Mutations at the interface of a nanobody and a DUF1858 domain-containing protein

The surface this nanobody covers on its target, a DUF1858 domain-containing protein, is made of two helices, the loop that follows the second, and a little of the N-terminal strand. It mixes aliphatic side chains with glutamates and lysines. All structures here are predictions, and every statement about binding is inferred from them, with nothing measured.

Target sequence: MKEVDLKKSVHDLTETYPELIGILKELGFLGVANGVMRNTVGRVTTIPQGAQKMGKDLGEVIKILEASGFQIKP

Starting nanobody (VHH): EVQLVESGGGLVQPGGSLRLSCAASGFELRYVFMSWVRQAPGKGLEWIGRIRLLGSTQYNPSLKSLVTISRDNSKNTLYLQMNSLRAEDTATYYCARENPALGRFDYWGQGTTVTVSS

The predicted pose of the binder on its target:
């Protein structure tokens, strides 16, 4: 089971699970498809922080990640 | 329990149009990537296209001009509109739920059969 730890950075999560790049892009996470942005802004951004910044409901983001086959660690 | 039920197949003349439906239960379509796939008699599976989380679509380039995928989140139903049908479009059509973590489809419908014939 692939685990997404919400305390980890977007950079670390997308390095571990590259398929998250497409999911997060579809959710409106700006710059996540850009490798430079993942290695800079992405190192200091978590999924909850990105959801808040983009005005996305974290609960819905979690449901989407779970429906995508990931187990969520809060 | 996750279920996918395709419907709307049947006999259609060449040049005709048909809309297939995929009724989903046990999950919400808005939270997943969904695909349509077809299998002609005696042939392998052919990917038609997908709909993404916010409703954008991606199509098999060889079919792009003939098909449109849409969904109605309030009815939890996925659609495949097919136009300008040809005999080679005769196939069983399936909707399938994508599982990105596994890199495959994890649930399939039973399929609905489209026959394109004079």
């Amino acid at each position: 089971m692939k685990e997404v730890d919400l305390k980890k950075s977007v950079h670390d999560l997308t390095e571990t699970y590259p398929e998250l790049i497409g999911i997060l892009k579809e959710l409106g996470f700006l710059g996540v498809a850009n490798g430079v942005m993942r290695n800079t802004v992405g190192r200091v951004t978590t999924i909850p922080q990105g959801a808040q910044k983009m005005g996305k409901d974290l609960g819905e983001v979690i449901k989407i990640l779970e429906a995508s086959g990931f187990q969520i660690k809060p | 329990e996750v279920q996918l039920v395709e419907s709307g197949g049947g006999l259609v003349q060449p040049g005709g149009s048909l809309r297939l439906s995929c009724a989903a239960s046990g999950f919400e379509l808005r939270y997943v990537f969904m695909s349509w796939v077809r299998q002609a008699p005696g042939k392998g599976l052919e990917w038609i296209g997908r709909i993404r989380l916010l409703g954008s679509t991606q199509y098999n380039p060889s079919l792009k001009s003939l098909v449109t995928i849409s969904r109605d989140n309030s009815k939890n139903t996925l659609y495949l509109q097919m136009n300008s049908l040809r005999a080679e479009d005769t196939a069983t059509y399936y909707c399938a739920r994508e599982n990105p973590a596994l890199g495959r489809f994890d649930y399939w419908g039973q399929g609905t059969t489209v026959t394109v014939s004079s």

Numbering runs sequentially along each chain and follows no antibody scheme. In the binder's CDR1, Y31 lies against target E60, K63 and I64, V32 against A67, and F33 against E26. From CDR2, R52, L53 and L54 gather around that same glutamate, with L53 also reaching target L27 and I64. In CDR3, P100 rests on target E19, I23 and S68, and A101 sits against the target's loop. Each variant is made from the working design, the best so far, and compared with it.

Y31K puts a lysine in place of the CDR1 tyrosine that lies across target E60, K63 and I64. Predicted binding is much weaker, and the complex can no longer be modelled with confidence. Lysine could in principle pair with E60, but it probably cannot replace the ring's broad contact with the helix.

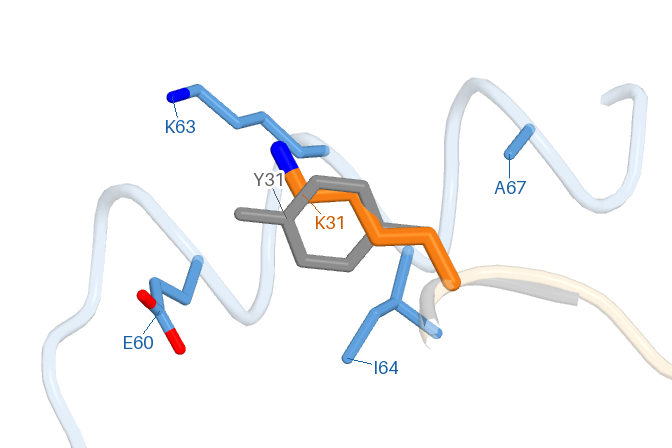
Y31K laid onto the earlier design's pose near target E60, K63, I64 and A67, with the old side chain gray, the new one orange and target residues blue. Only one of the repeated predictions is pictured each time, with dashes for its possible hydrogen bonds; a bond that most other predictions lack is treated as absent in the text.

N99D gives a negative charge to a CDR3 residue that only grazes target S68 and G69. This is expected to reduce affinity sharply. No reliable pose emerges, and such slight contacts do not explain the loss; perhaps the asparagine helps shape CDR3.

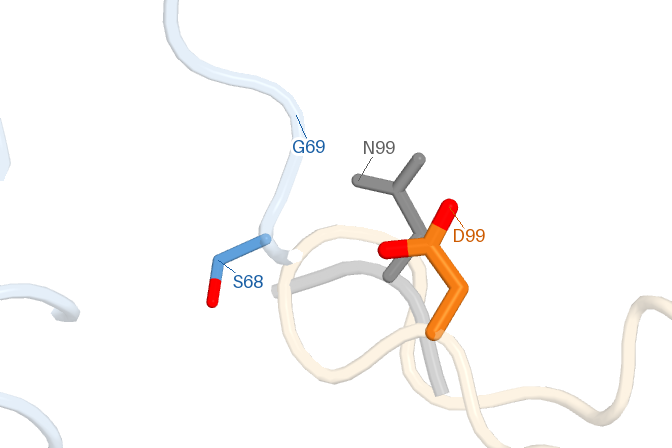
N99D beside target S68 and G69.

A101H changes the CDR3 alanine that sits against target G69 and F70 while its backbone hydrogen-bonds to K2 and S68. Predicted binding is far weaker, with no dependable placement of the binder. Backbone bonds need a close approach, which likely leaves little room for a ring.

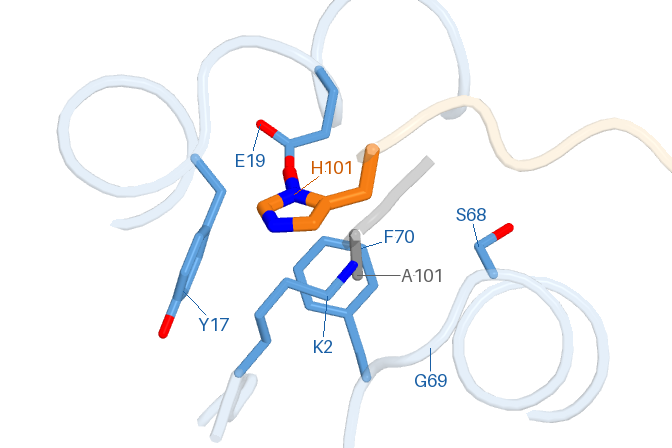
A101H among target K2, Y17, E19, S68, G69 and F70.

In CDR2, S56D replaces a serine that lightly brushes target E26. Binding is predicted to be weaker. The aspartate brings its negative charge close to the glutamate, so repulsion is the likely cause. Binder R52 gains a salt bridge to E26, but F33, L53 and P100 lose their packing against target E26, L27 and E19, respectively.

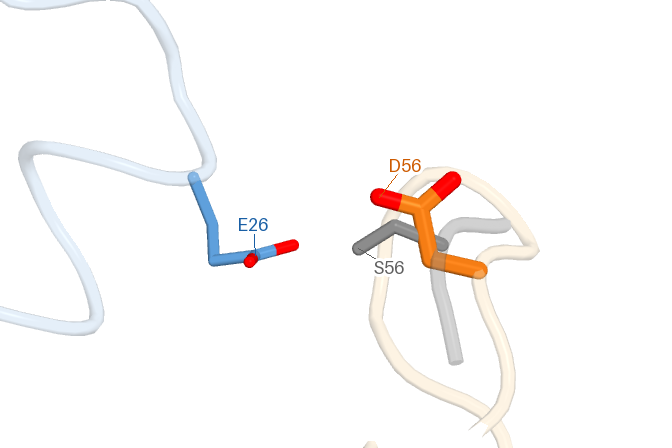
S56D next to target E26.

F33N+N99S alters both the CDR1 phenylalanine resting on target E26 and the CDR3 asparagine at the edge of target S68 and G69. A large reduction in affinity is expected, and the binder's position becomes uncertain. Lost aromatic packing, a changed CDR3 shape or both could be responsible.

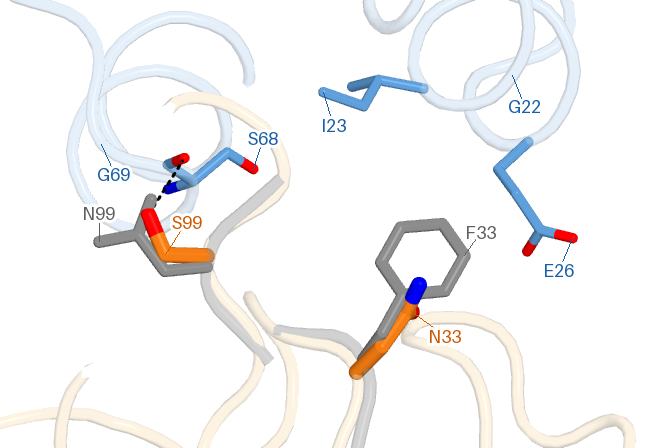
F33N+N99S with target G22, I23, E26, S68 and G69.

L54S exchanges the CDR2 leucine lying against target E26 for a serine. Predicted binding is stronger, and the mutation enters the working design. S54 hydrogen-bonds to E26 through both its side chain and its backbone, and a small hydroxyl plausibly suits a carboxylate better than a hydrocarbon does. Elsewhere, binder R30 gains a salt bridge to target E60, while L53 slips off target I64.

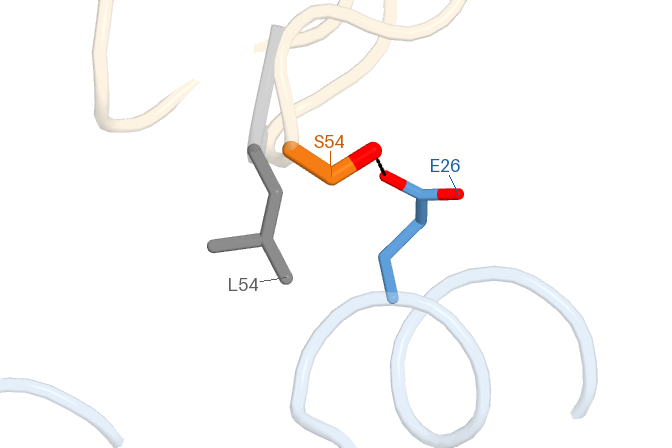
L54S beside target E26.

R52S+S54G shortens two CDR2 residues, the arginine that leans on target E26 and the serine that hydrogen-bonds to it. The pair is expected to reduce affinity. S52 touches E26 and forms a hydrogen bond with it, but G54 keeps only the backbone bond, and binder L53 loses its own backbone bond to E26. The missing hydroxyl at 54 or a looser loop may be the cost, though the mutations are not separated here.

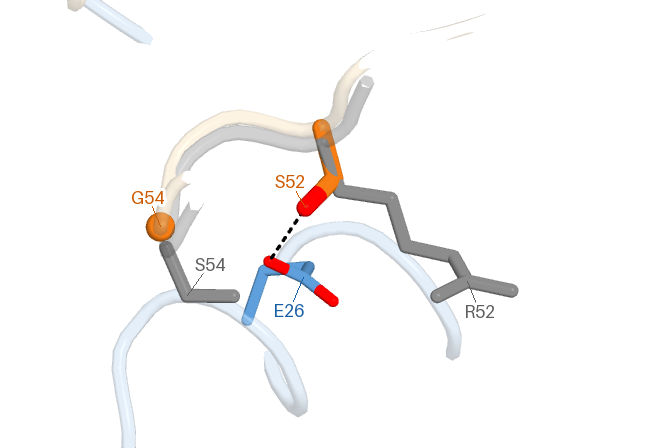
R52S+S54G around target E26.

F33Q+A101Y replaces the binder's ring on target E26 and its alanine nestled against target K2, S68, G69 and F70. Predicted binding is much weaker, and no convincing complex forms. Crowding at 101 would agree with A101H, although losing F33 may contribute too.

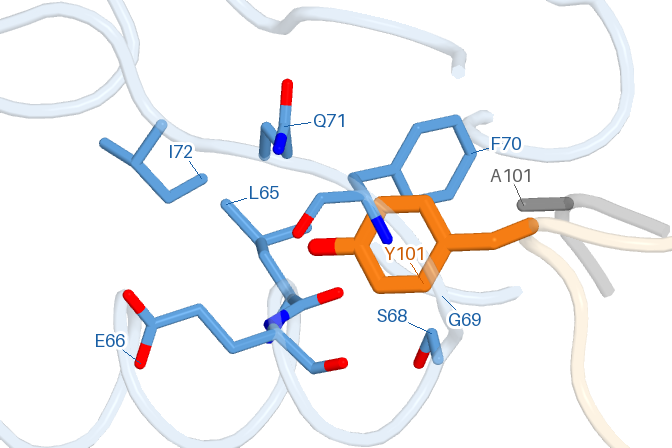
A101Y laid onto the earlier design's pose, with nearby target residues including S68, G69, F70 and Q71.

Y31I+S54H changes the tyrosine covering target E60, K63 and I64 along with the serine bonded to target E26. Here predicted binding is weaker. H54 still hydrogen-bonds to E26 and also lies against it, whereas I31 touches target I64 and A67 and no longer covers E60 or K63. Binder R30 ends up near the like charge of target K63, and P100 loses target E19. Reduced coverage of the helix is a plausible cause, but the larger residue at 54 may share the blame.

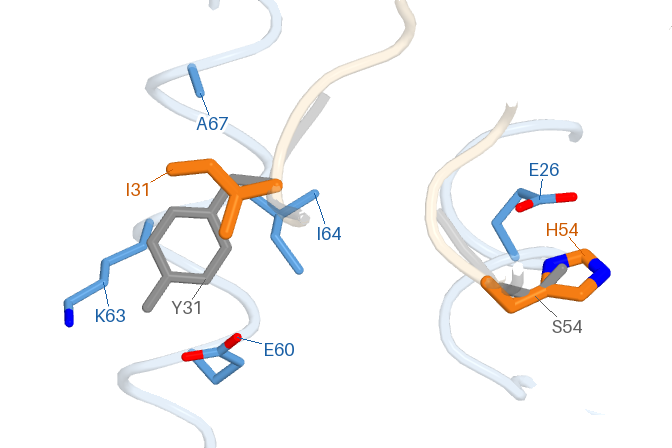
Y31I+S54H with target E26, E60, K63, I64 and A67.

R52G removes the CDR2 arginine side chain that rests against target E26. Predicted binding is essentially unchanged, and the working design keeps its arginine. The glycine hardly reaches E26, while binder S56 gains a hydrogen bond to it. The arginine thus seems dispensable, which points tentatively to S54G as the costly half of R52S+S54G.

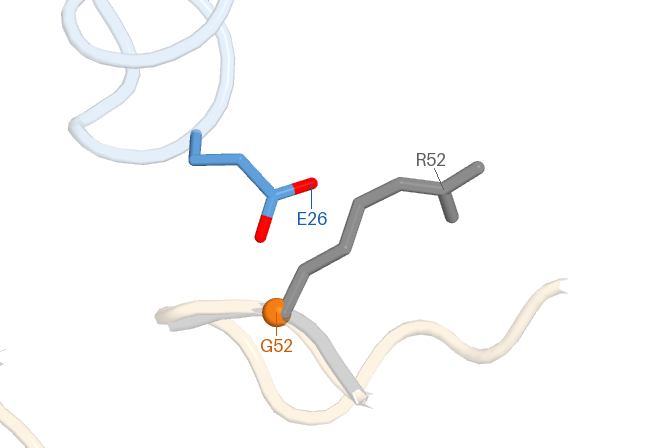
R52G near target E26.

Y31F+P100I takes the hydroxyl off the ring on target E60, K63 and I64, and replaces the CDR3 proline on target E19, I23 and S68. Together they are expected to enhance affinity, and both are carried forward. Each new residue keeps the old contacts, and I100 adds a backbone-to-backbone hydrogen bond with S68, possibly because it has the amide hydrogen that proline lacks. Binder L53 also regains target I64, and S56 hydrogen-bonds to target E26. Neither mutation can be credited alone.

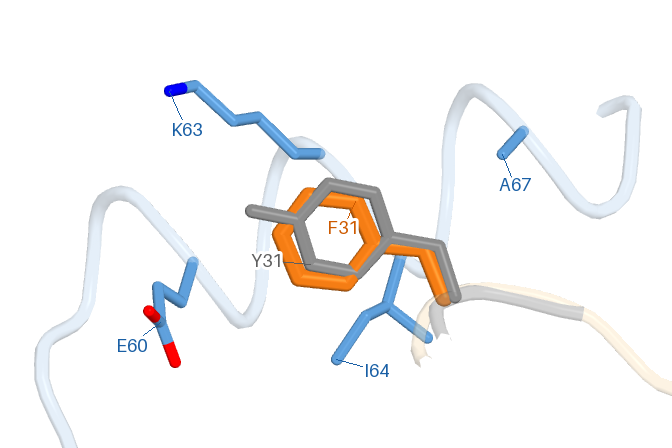
Y31F against target E60, K63, I64 and A67.

E28P changes a CDR1 glutamate that has no steady contact with the target. Predicted binding is stronger, so the proline joins the working design. It makes no steady contact either, and the interface offers no direct explanation. It may stiffen CDR1, or it may help by removing a negative charge from a binder that faces several glutamates.

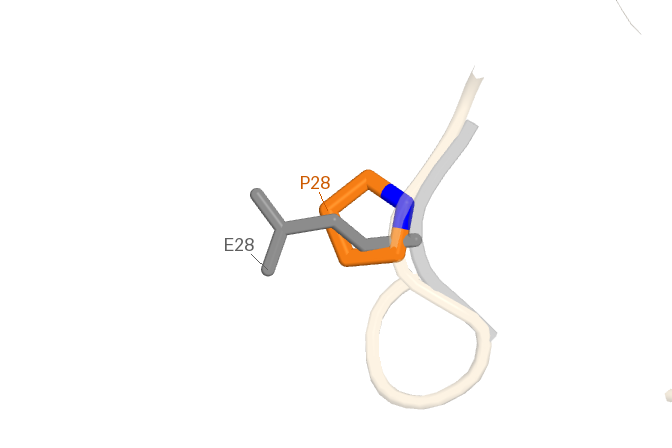
E28P, with no target residue close enough to be drawn.

R52Y puts an aromatic ring where the CDR2 arginine lies against target E26. Affinity is expected to fall steeply. The binder adopts a different pose, in which Y52 only skims target K53. Since glycine is tolerated here, the trouble is more likely the rigid, bulky ring than the absence of arginine.

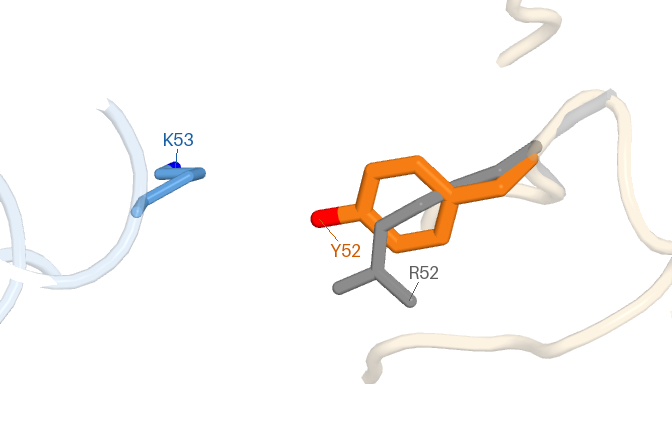
R52Y near target K53, with the old binder laid onto the new pose.

S54R swaps the serine hydrogen-bonded to target E26 for a long, positively charged side chain. The mutation is expected to reduce affinity. R54 lies along E26, keeps the backbone bond and hydrogen-bonds to the main chain of target K25 and E26, but forms no salt bridge. Binder S56 also loses its bond to E26, so the arginine probably disturbs a compact arrangement of hydroxyls around the carboxylate.

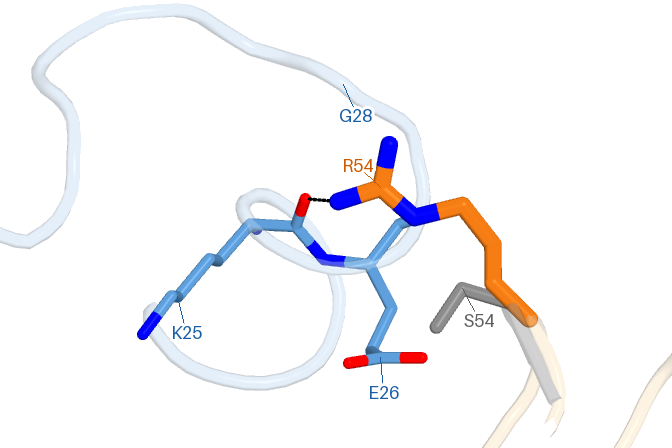
S54R with target K25, E26 and G28.

R30N+S54T replaces the CDR1 arginine paired with target E60 and adds a methyl group to the serine bonded to target E26. Predicted binding is far weaker, and no pose can be trusted. Asparagine cannot make the salt bridge, and threonine's branch may crowd E26; either could account for the result.

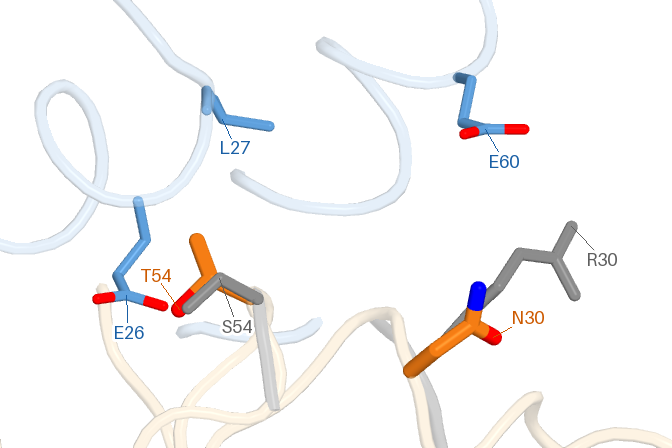
R30N+S54T laid onto the earlier design's pose beside target E26, L27 and E60.

S56D comes up again, now in a working design whose S56 hydrogen-bonds to target E26. Weaker binding is predicted. As before, the aspartate sits close to the glutamate, and this time the likely repulsion comes with the loss of a hydrogen bond.

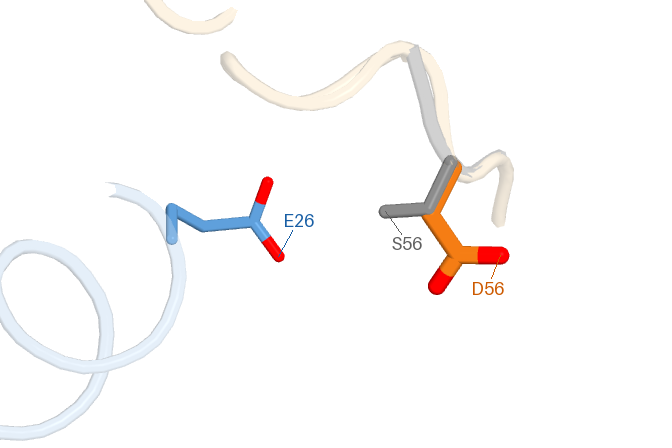
S56D and target E26.

F31Q substitutes a polar amide for the CDR1 ring spanning target E60, K63 and I64. This is expected to reduce affinity greatly, and the binder finds no well-defined position. Together with Y31K, it suggests that the site needs a broad nonpolar face against I64 and the aliphatic stems of its charged neighbours.

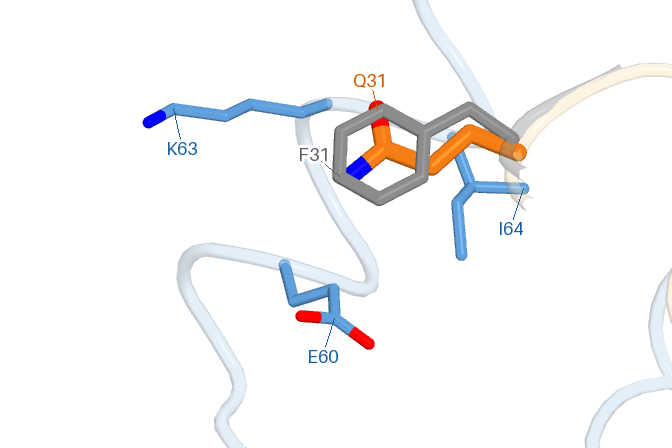
F31Q laid onto the earlier design's pose at target E60, K63 and I64.

S56A+N99H removes the CDR2 hydroxyl bonded to target E26 and enlarges the CDR3 asparagine that grazes target S68 and G69. Predicted binding is much weaker, with no reliable model of the complex. The effects cannot be separated, though the result resembles those of the other variants that replace N99.

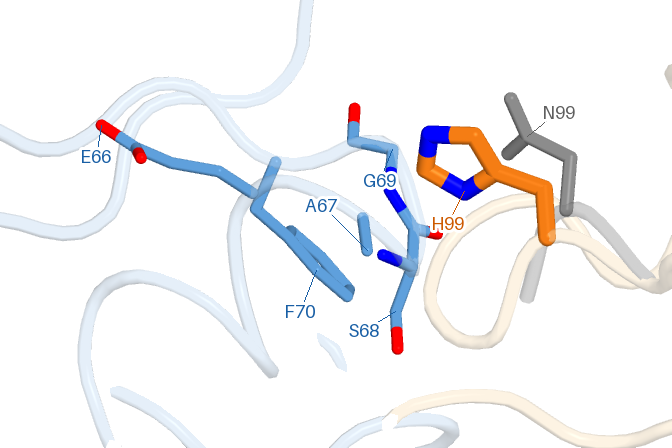
N99H laid onto the earlier design's pose near target E66, A67, S68, G69 and F70.

The best design of the series carries E28P+Y31F+L54S+P100I. Its predicted binding is much stronger than that of the starting nanobody, and its interface is modelled with confidence.

Final sequence: EVQLVESGGGLVQPGGSLRLSCAASGFPLRFVFMSWVRQAPGKGLEWIGRIRLSGSTQYNPSLKSLVTISRDNSKNTLYLQMNSLRAEDTATYYCARENIALGRFDYWGQGTTVTVSS

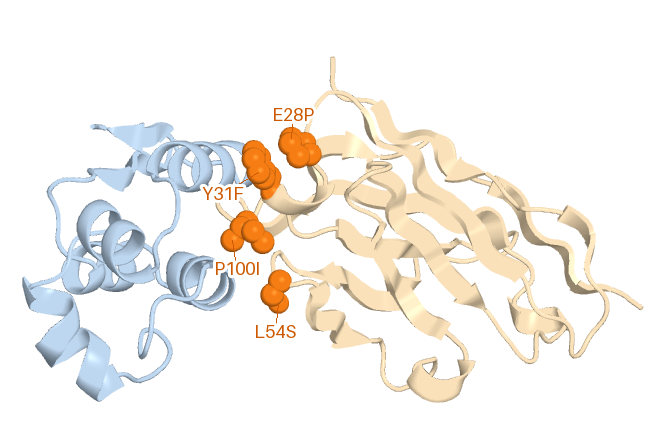
The whole final complex, with the target pale blue, the binder pale orange and the side chains that differ from the start as orange spheres.

Around target E26, the predictions favor small, neutral hydrogen-bond donors, namely serines at binder positions 54 and 56, with F33 against the glutamate and L53 reaching target L27 and I64. They disfavor an acid at 56 and leucine or arginine at 54, so an opposite charge alone is not enough. Binder position 52 accepts arginine or glycine, but tyrosine is best avoided.

Over target E60, K63 and I64, the predictions favor an aromatic ring at binder position 31 and strongly disfavor lysine or glutamine. Beside it, R30 supplies a salt bridge to target E60, though its contribution is never isolated, and proline is preferred to glutamate at 28 despite making no steady contact.

Near target S68, G69 and F70, the favored CDR3 comes close enough to hydrogen-bond through its backbone. That means keeping asparagine at binder position 99, a nonpolar residue such as isoleucine at 100 against target I23, and a side chain as small as alanine at 101, where rings are expected to reduce affinity.